# Fitting a nanobody to a helical face of MIRO3

This site on Arabidopsis thaliana mitochondrial Rho GTPase 3 (MIRO3) mixes two kinds of chemistry. Its helices present valine, leucine, isoleucine and alanine side chains among charged, mostly acidic neighbours. A binder has to cover the nonpolar surface while offering polar partners to any carboxylate it strips of water.

Target sequence: RKVVQCFVFGPKNAGKSALLNQFIGRSYDDDSNNNNGSTDEHYAVNMVKEPGVISDTDKTLVLKEVRIKDDGFMLSKEALAACDVAIFIYDSSDEYSWNRAVDMLAEVATIAKDSGYVFPCLMVAAKTDLDPFPVAIQESTRVTQDIGIDAPIPISSKLGDVSNLFRKILTAAEN

Starting nanobody (VHH): QLQLVESGGGLVQAGGSLRLSCTASGRTYAMGWFRQGPGKEREFVASISWSGGSTYYADSVKGRFTISRDNAKNTLYLQMNSLKSEDTAVYYCAASRSIYYSQWSDYDYWGKGTRVTVSS

A model of the two together, with the target as the first chain:
């Protein structure tokens, strides 16, 4: 497939907007007015190149930020139809951020299963340049094993760390 | 093997309140309450996410029942207010082996149940 739709979940201040900005140096935003109730989406689009890949075979990656409104989790069953990969970003230094990301993953995965949608889910540990919260590695290893997904993908402000995430997203989408 | 033990059932008058508890023998993810009334199939009542941050309720109990959990005590609660005769049932505590929590089949561990009888 030439276009990959990646939905970006995670609690407030986990680094969702920062990731989108790193991806293209700007964000694409159809409507940032959360009071309208029509959309809480913020997204970025770019081409992703892999070593040895001819440029006319590059893939377009769309990162679509999902935001939480005051009236609860807003993702409808119908909205998930466009999702090729879901990622759940948490602040690795903040246990509350981790707990919320796991809850979000459970909600999205349950809605997807009940709706018949199949797409991979990835955990992303953001701000790995900070000290992790106590027991972070033990806890994240246990939970990801228990729920049957890969260990969290670390990212920081380093350019290489972000490029590795985009490659992993594209690889997950092919399966 | 995870074990779930319910308590707090009993006889209560319509309009009254009752609080159910369920103690788990170990770590759980999503948990929920189900009930089975006389001559009926087991039905979903409420569920709660791993951290307690997300809760879901059957339409028949919204606004009257509150699910909560205390992970330090491995305990799940159901506060039942404004009880009706239709709430008479055996209430079962359930826990998921995985993250899924919306379907009866998503729950792998079940308690033996606690009986709630609502008298007119």
């Amino acid at each position: 497939r030439k276009v990959v739709q990646c939905f970006v979940f995670g609690p407030k201040n986990a680094g969702k907007s920062a990731l989108l900005n790193q991806f293209i140096g700007r964000s694409y935003d159809d409507d940032s007015n959360n009071n309208n109730g029509s959309t809480d989406e913020h997204y970025a689009v770019n081409m992703v190149k892999e070593p040895g890949v001819i440029s006319d075979t590059d893939k377009t990656l769309v990162l679509k930020e999902v935001r939480i409104k005051d009236d609860g989790f807003m993702l409808s069953k119908e909205a998930l139809a466009a999702c090729d990969v879901a990622i759940f970003i948490y602040d690795s230094s903040d246990e509350y951020s981790w707990n919320r990301a796991v809850d979000m993953l459970a909600e999205v995965a349950t809605i997807a299963k009940d709706s018949g949608y199949v797409f991979p889910c990835l955990m992303v540990a953001a701000k790995t340049d900070l000290d992790p919260f106590p027991v972070a590695i033990q806890e994240s290893t246990r939970v990801t094993q228990d729920i049957g997904i890969d260990a969290p993908i670390p990212i920081s402000s380093k350019l290489g760390d972000v490029s590795n995430l985009f490659r992993k997203i594209l690889t997950a989408a092919e399966n | 093997q995870l074990q779930l033990v319910e308590s707090g059932g009993g006889l209560v008058q319509a309009g009254g309140s009752l609080r159910l508890s369920c103690t788990a023998s170990g770590r759980t993810y999503a948990m929920g309450w189900f009930r089975q009334g006389p001559g009926k199939e087991r039905e979903f009542v409420a569920s709660i996410s791993w951290s307690g941050g997300s809760t879901y309720y059957a339409d028949s109990v919204k606004g009257r029942f509150t699910i909560s959990r205390d992970n330090a005590k491995n305990t799940l609660y159901l506060q039942m207010n404004s009880l009706k005769s239709e709430d008479t049932a055996v209430y079962y505590c359930a826990a998921s082996r995985s993250i899924y929590y919306s379907q009866w089949s998503d729950y792998d561990y079940w308690g033996k149940g606690t009986r709630v009888t609502v008298s007119s």

Every structure and outcome here comes from computation, with no assay behind it. Residues are numbered sequentially along each chain, without an antibody scheme.

## 1. Arg27Asn

The nanobody swap Arg27Asn is predicted to weaken binding greatly. Arg27 forms a salt bridge with target Glu139 and lies against target Arg142 despite their like charges. With asparagine, the binder cannot be placed reliably, plausibly because a short, neutral amide supplies neither the reach nor the charge. The starting design remains the current lead.

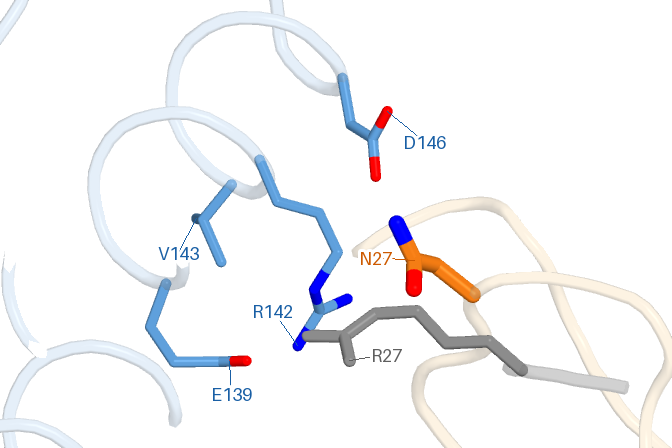
Arg27Asn, with the old side chain gray, the new one orange, and target Glu139, Arg142, Val143 and Asp146 blue. Here and below, any dashes link polar atoms that lie close in one sampled model; the description keeps to bonds found in a majority of the models.

## 2. Trp50Tyr

With Trp50Tyr, predicted affinity increases, and this variant becomes the current lead. Tyrosine keeps tryptophan's contact with target Val102 and adds a hydrogen bond to target Glu139 and a backbone hydrogen bond with target Asp103. Nearby, binder Ser51 settles against target Asn99, and binder Gly53 gains its own backbone bond with Asp103. A smaller ring tipped with a hydroxyl seems to suit this border between nonpolar and acidic surface.

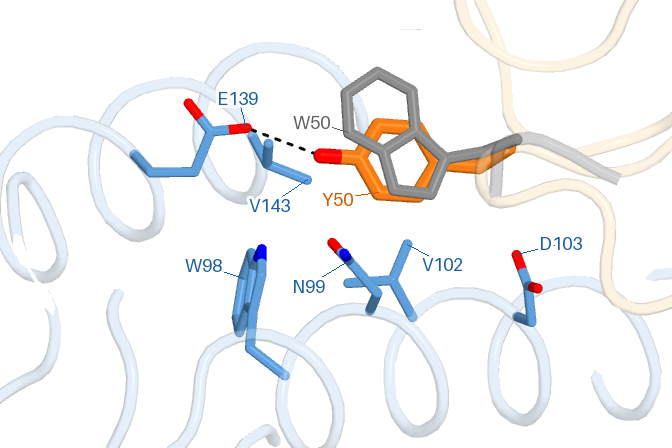
Trp50Tyr among target Trp98, Val102, Asp103 and Glu139.

## 3. Ala30Val, Ile99Leu and Tyr109Ser

Computed binding goes down with these three swaps, so none is kept. Binder Val30 only grazes target Ala106, and position 109 has no lasting contact. Leu99 covers the same target residues as isoleucine: Leu105, Ala106, Ala109 and Ile147. New polar contacts appear, but binder Gly53 loses its bond with target Asp103 and binder Tyr101 leaves target Ala106. Those losses may outweigh the gains, though no single swap can be blamed.

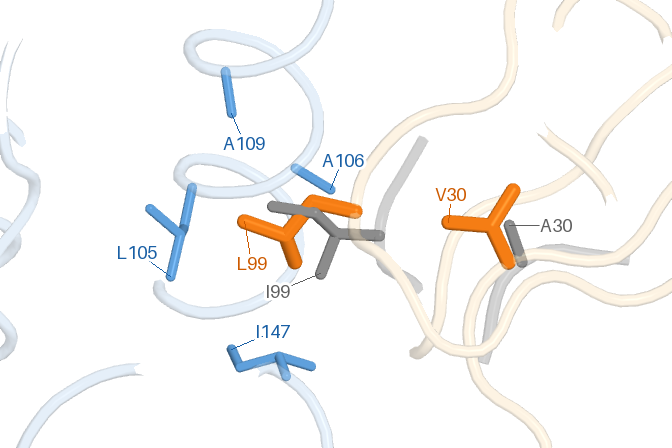
Ile99Leu and Ala30Val with target Leu105, Ala106, Ala109 and Ile147.

## 4. Tyr50Leu and Gly52Asn

This pair ranks far below the current lead and is dropped. Binder Tyr50 engages target Val102, Asp103 and Glu139, while Gly52 just brushes Asp103; the variant has no dependable binding arrangement. Losing the phenol could be responsible, as could adding a side chain where the loop may need glycine's flexibility.

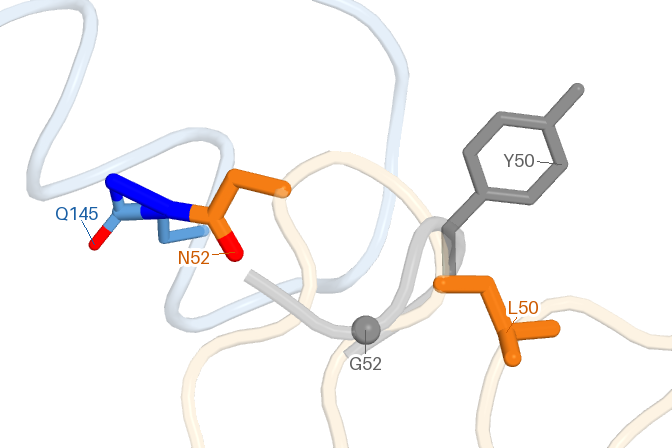
Tyr50Leu and Gly52Asn near target Gln145, with the old binder superposed on the new pose.

## 5. Ile99Leu and Trp104His

Together, Ile99Leu and Trp104His are predicted to be beneficial, and both are carried forward. Binder Leu99 trades target Ala109 for Val102 while keeping Leu105, Ala106 and Ile147, and binder Tyr50 gains a hydrogen bond to target Trp98. Neither residue at 104 holds a contact. Leucine also appears in variant 3, so the opposite outcomes presumably reflect the accompanying swaps.

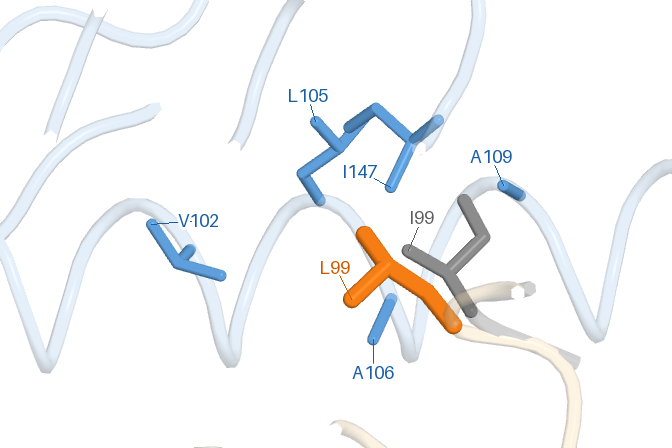
Ile99Leu against target Val102, Leu105, Ala106, Ala109 and Ile147.

## 6. Ser49Arg and Leu99Val

Predicted affinity falls sharply with this pair, and the current lead stands. Binder Ser49 sits against target Asp103 and hydrogen-bonds to it, while Leu99 covers the nonpolar patch. The new complex is too uncertain to read. Arginine may crowd the first site, and valine may be too short for the second.

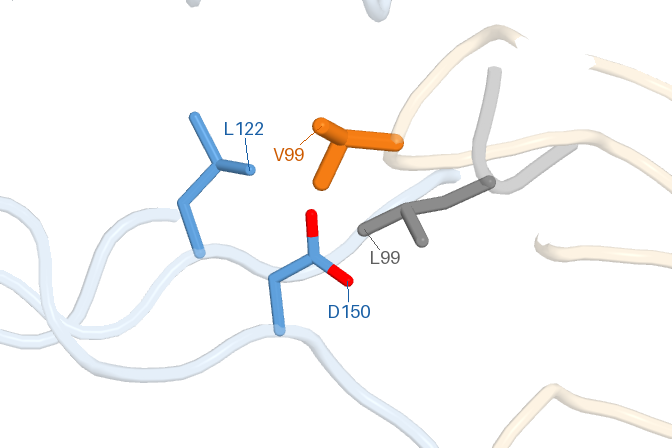
Leu99Val near target Leu122 and Asp150, with the old binder overlaid on the new pose.

## 7. Ser47Thr and His104Phe

The variant with Ser47Thr and His104Phe ranks higher and takes over as the current lead. Neither binder position touches the target consistently, before or after, so the contacts do not explain the gain.

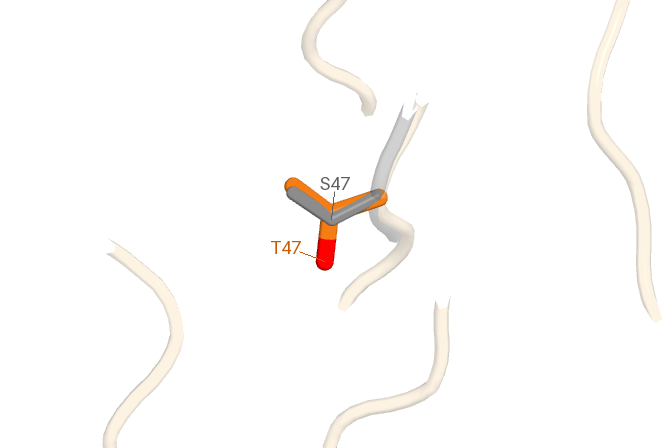
Ser47Thr, with no target residue close enough to draw.

## 8. Ser49Asn, Tyr50Ile, Leu99Met and Tyr100Thr

These four swaps are predicted to be strongly deleterious and are discarded. Each alters a contact: binder Ser49 with target Asp103, Tyr50 with target Trp98 and Glu139, Leu99 with the nonpolar patch, and Tyr100 with target Ala109, Thr110 and Lys113. No trustworthy placement emerges. Removing two aromatic rings is a likely cost, but the effects cannot be separated.

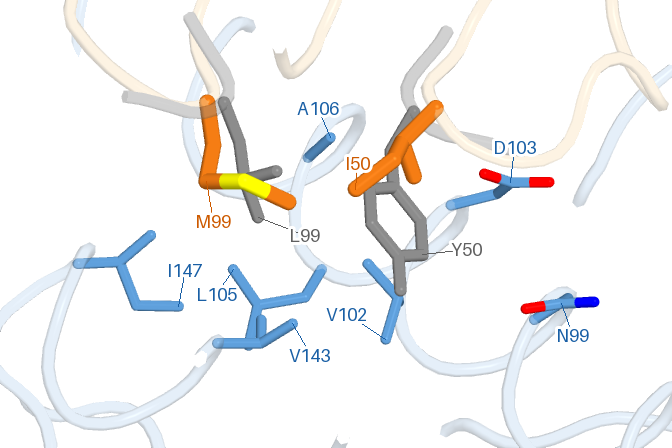
Leu99Met and Tyr50Ile with target Val102, Asp103, Leu105, Ala106, Val143 and Ile147.

## 9. Arg27Glu, Tyr50Asn, Ser51Thr, Leu99Met and Gln103Lys

Computed binding drops steeply for this combination, leaving the current lead in place. All five original residues touch the target, including binder Gln103, which hydrogen-bonds to target Asp114. The variant's docking is unresolved. Putting an acid at binder position 27, which had faced target Glu139, is one suspect among several.

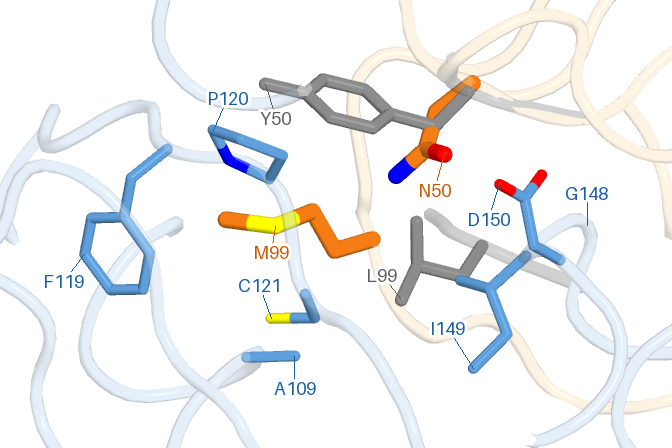
Leu99Met and Tyr50Asn with target Ala109, Phe119, Pro120 and Ile149, the old binder superposed on the new pose.

## 10. Thr47Arg, Ser51Tyr, Arg97Gln, Phe104Pro and Tyr109Ser

This set is predicted to strengthen binding, and all five swaps enter the current lead. Binder Ser51 touches only target Asn99 and Asp103. Tyrosine keeps the backbone bond with Asp103, spreads onto target Trp98 and Val102, and hydrogen-bonds to Trp98 and target Glu139. It partly takes over from binder Tyr50, which gives up Val102 and Glu139.

Binder Tyr50 and Gly52 also gain backbone bonds with target Asp103, and binder Ser54 bonds to target Glu107. Binder Gln97 is marginal, and positions 47, 104 and 109 hold no contact. Tyr51 is the likeliest contributor, although this variant does not isolate it.

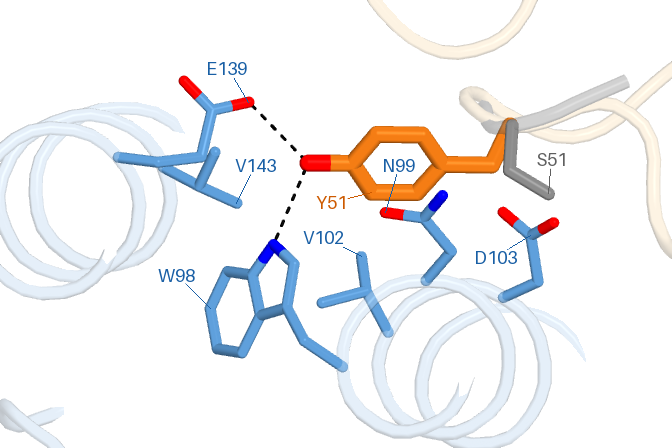
Ser51Tyr among target Trp98, Asn99, Val102, Asp103 and Glu139.

## 11. Ala95Arg

Ala95Arg is predicted to be neutral and is not retained. Neither side chain engages the target. Elsewhere, binder Tyr56 meets target Ile111 and binder Gln97 closes on target Asp146, while binder Leu99 loses target Ala106. These shifts may simply cancel.

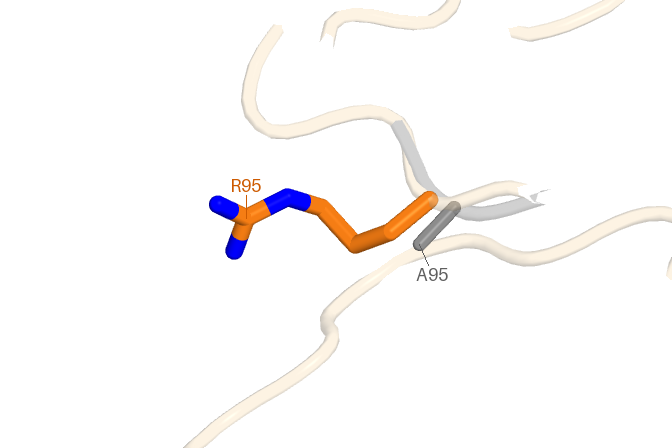
Ala95Arg, with no target residue near enough to show.

## 12. Ser49Arg

On its own, Ser49Arg causes a large decrease in predicted affinity, so serine stays. Its hydrogen bond to target Asp103 gives way to salt bridges with target Asp103 and Glu107, which look attractive. However, binder Tyr50 loses its backbone bond with Asp103, and binder Tyr51 shifts from target Trp98 toward Arg142 and Val143. The bulky arginine probably disturbs a closely fitted loop, at a cost that charge pairing cannot repay. That reading also fits variants 6 and 8, which enlarge this residue.

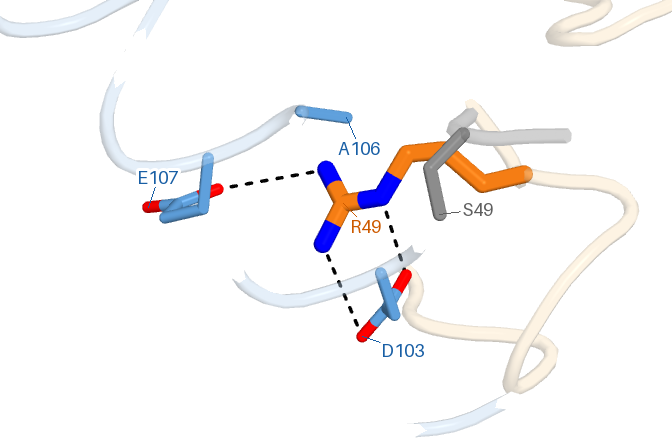
Ser49Arg with target Asp103, Ala106 and Glu107.

## 13. Tyr50Leu and Tyr51His

The double swap ranks slightly lower, and the current lead is unchanged. Binder Leu50 preserves the backbone bond with target Asp103. His51 holds target Asn99 and Asp103 but lacks tyrosine's reach to Trp98, Val102 and Glu139. The mild penalty suggests that the collapse in variant 4 owes more to Gly52Asn, or that the ring at 50 matters less once position 51 has one.

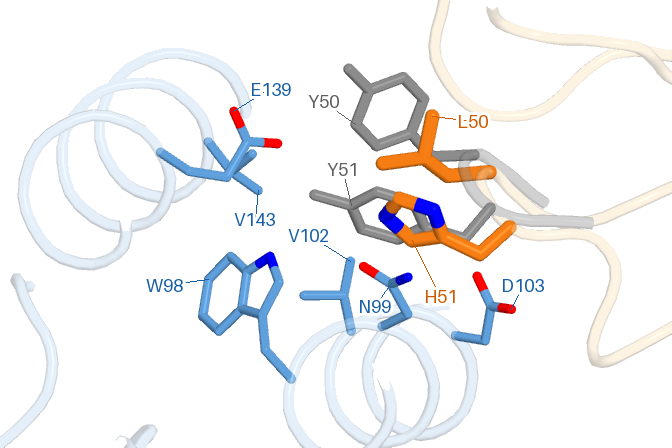
Tyr51His and Tyr50Leu with target Trp98, Asn99, Val102, Asp103 and Glu139.

## 14. Ala30Met

Computed binding goes up with Ala30Met, which joins the current lead. Alanine makes no stable contact, whereas methionine rests on target Ala106. Binder Leu99 leaves that residue, reaches target Ile149 and forms a backbone hydrogen bond with target Thr110. A long, flexible side chain appears to fill space that valine in variant 3 hardly reaches.

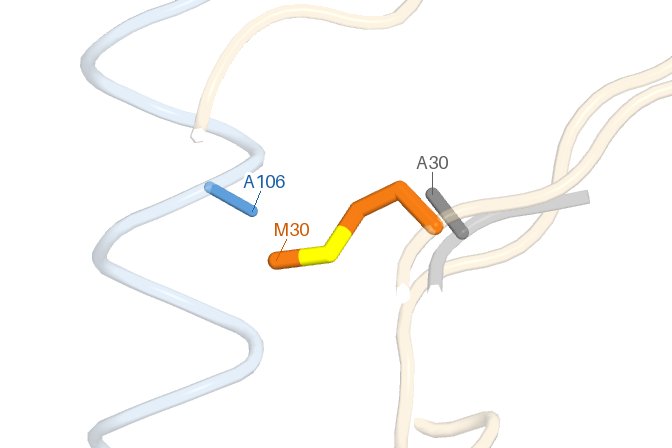
Ala30Met beside target Ala106.

## 15. Met30Ala, Tyr50Phe and Leu99Phe

These swaps are predicted to weaken binding and are set aside. Binder Ala30 gives up target Ala106. Phe99 picks up target Val102 and Ala106 but loses leucine's contacts with Ala109, Thr110 and Ile149, while Phe50 keeps the backbone bond with target Asp103. Binder Tyr29 also comes off target Val143 and Ile147, suggesting a poorer fit across the nonpolar patch.

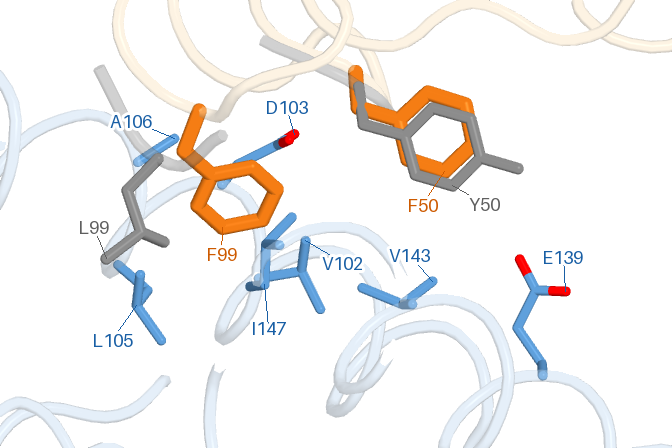
Leu99Phe and Tyr50Phe with target Val102, Asp103, Leu105, Ala106 and Ile147.

## 16. Gly26Glu, Met30Ala and Tyr50Phe

Predicted affinity decreases slightly for this trio, so the current lead holds. Binder position 26 stays out of contact, and position 30 again loses target Ala106. Phe50 now lies against target Val102, Ala106, Val143 and Ile147, but binder Tyr29 loses the last two, so the packing is largely redistributed. The smaller penalty than in variant 15 hints that leucine suits position 99 better than phenylalanine, though Gly26Glu clouds the comparison.

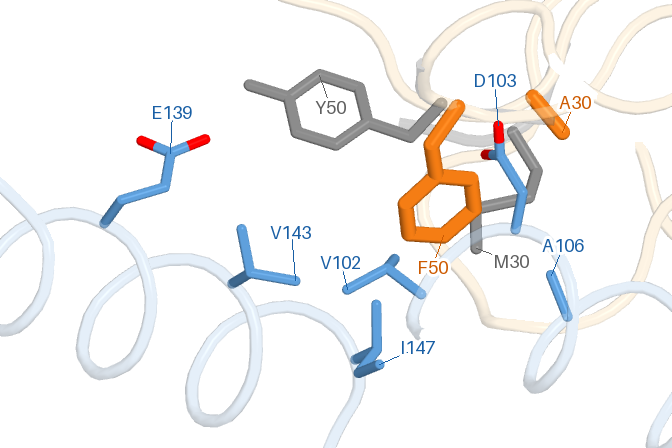
Tyr50Phe and Met30Ala with target Val102, Ala106, Val143 and Ile147.

## 17. Tyr29Lys

Tyr29Lys is predicted to be highly deleterious and is not adopted. Binder Tyr29 lies across target Val143, Asp146 and Ile147 and hydrogen-bonds to the aspartate. With lysine, no convincing complex is found. Its charge could in principle pair with the acid, but a flexible chain probably cannot replace the ring's broad packing.

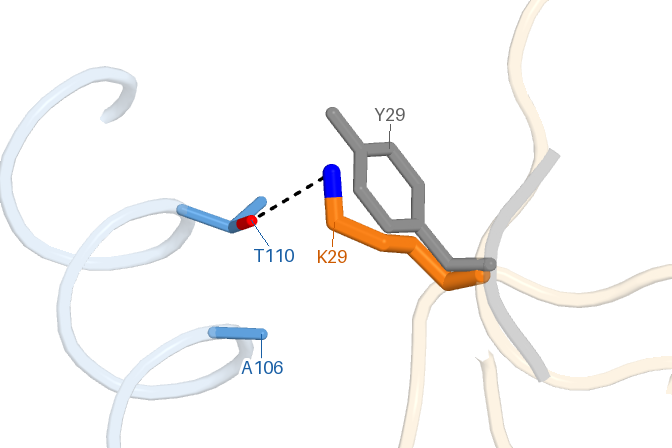
Tyr29Lys near target Ala106 and Thr110, with the old binder overlaid on the new pose.

## What this target wants from a binder

The best design is variant 14, which ranks far above the start and has a confidently predicted interface. Relative to the starting nanobody, it carries Ala30Met, Ser47Arg, Trp50Tyr, Ser51Tyr, Arg97Gln, Ile99Leu, Trp104Pro and Tyr109Ser.

Final sequence: QLQLVESGGGLVQAGGSLRLSCTASGRTYMMGWFRQGPGKEREFVARISYYGGSTYYADSVKGRFTISRDNAKNTLYLQMNSLKSEDTAVYYCAASQSLYYSQPSDYDSWGKGTRVTVSS

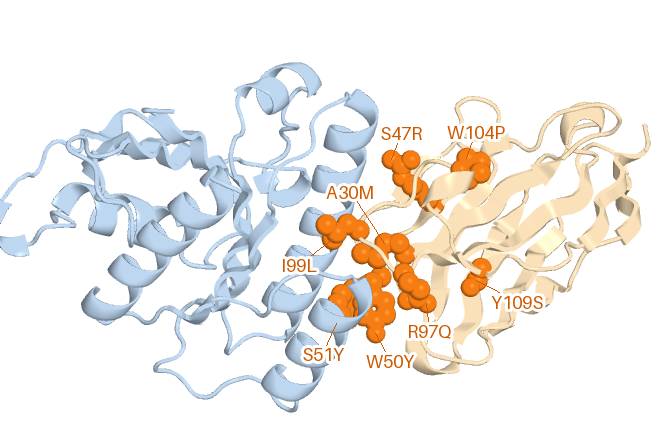
The final complex, with the target pale blue, the binder pale orange and the side chains that differ from the start as orange spheres.

Over the target's nonpolar patch, the predictions favor flexible hydrophobic side chains: binder Met30 on target Ala106, and binder Leu99 on target Leu105, Ala109, Ile147 and Ile149. Where that surface meets acids, they favor tyrosine, which both packs and hydrogen-bonds, as binder Tyr29 does at target Asp146 and binder Tyr51 does between target Trp98 and Glu139.

Target Asp103 appears best served by a small serine at binder position 49 and backbone hydrogen bonds from binder residues 50 to 53, with tyrosine at 50 and glycine at 52. Binder Arg27 supplies a long, positive partner for target Glu139. Binder Tyr100, Tyr101, Ser102 and Asp106 complete the interface around target Thr110, Lys113 and Asp114, although none is tested alone.

The predictions argue against shortening and neutralizing binder Arg27, exchanging the Tyr29 ring for lysine, or forcing arginine into position 49. On this acidic face, added positive charge is not expected to make up for lost packing or a displaced loop.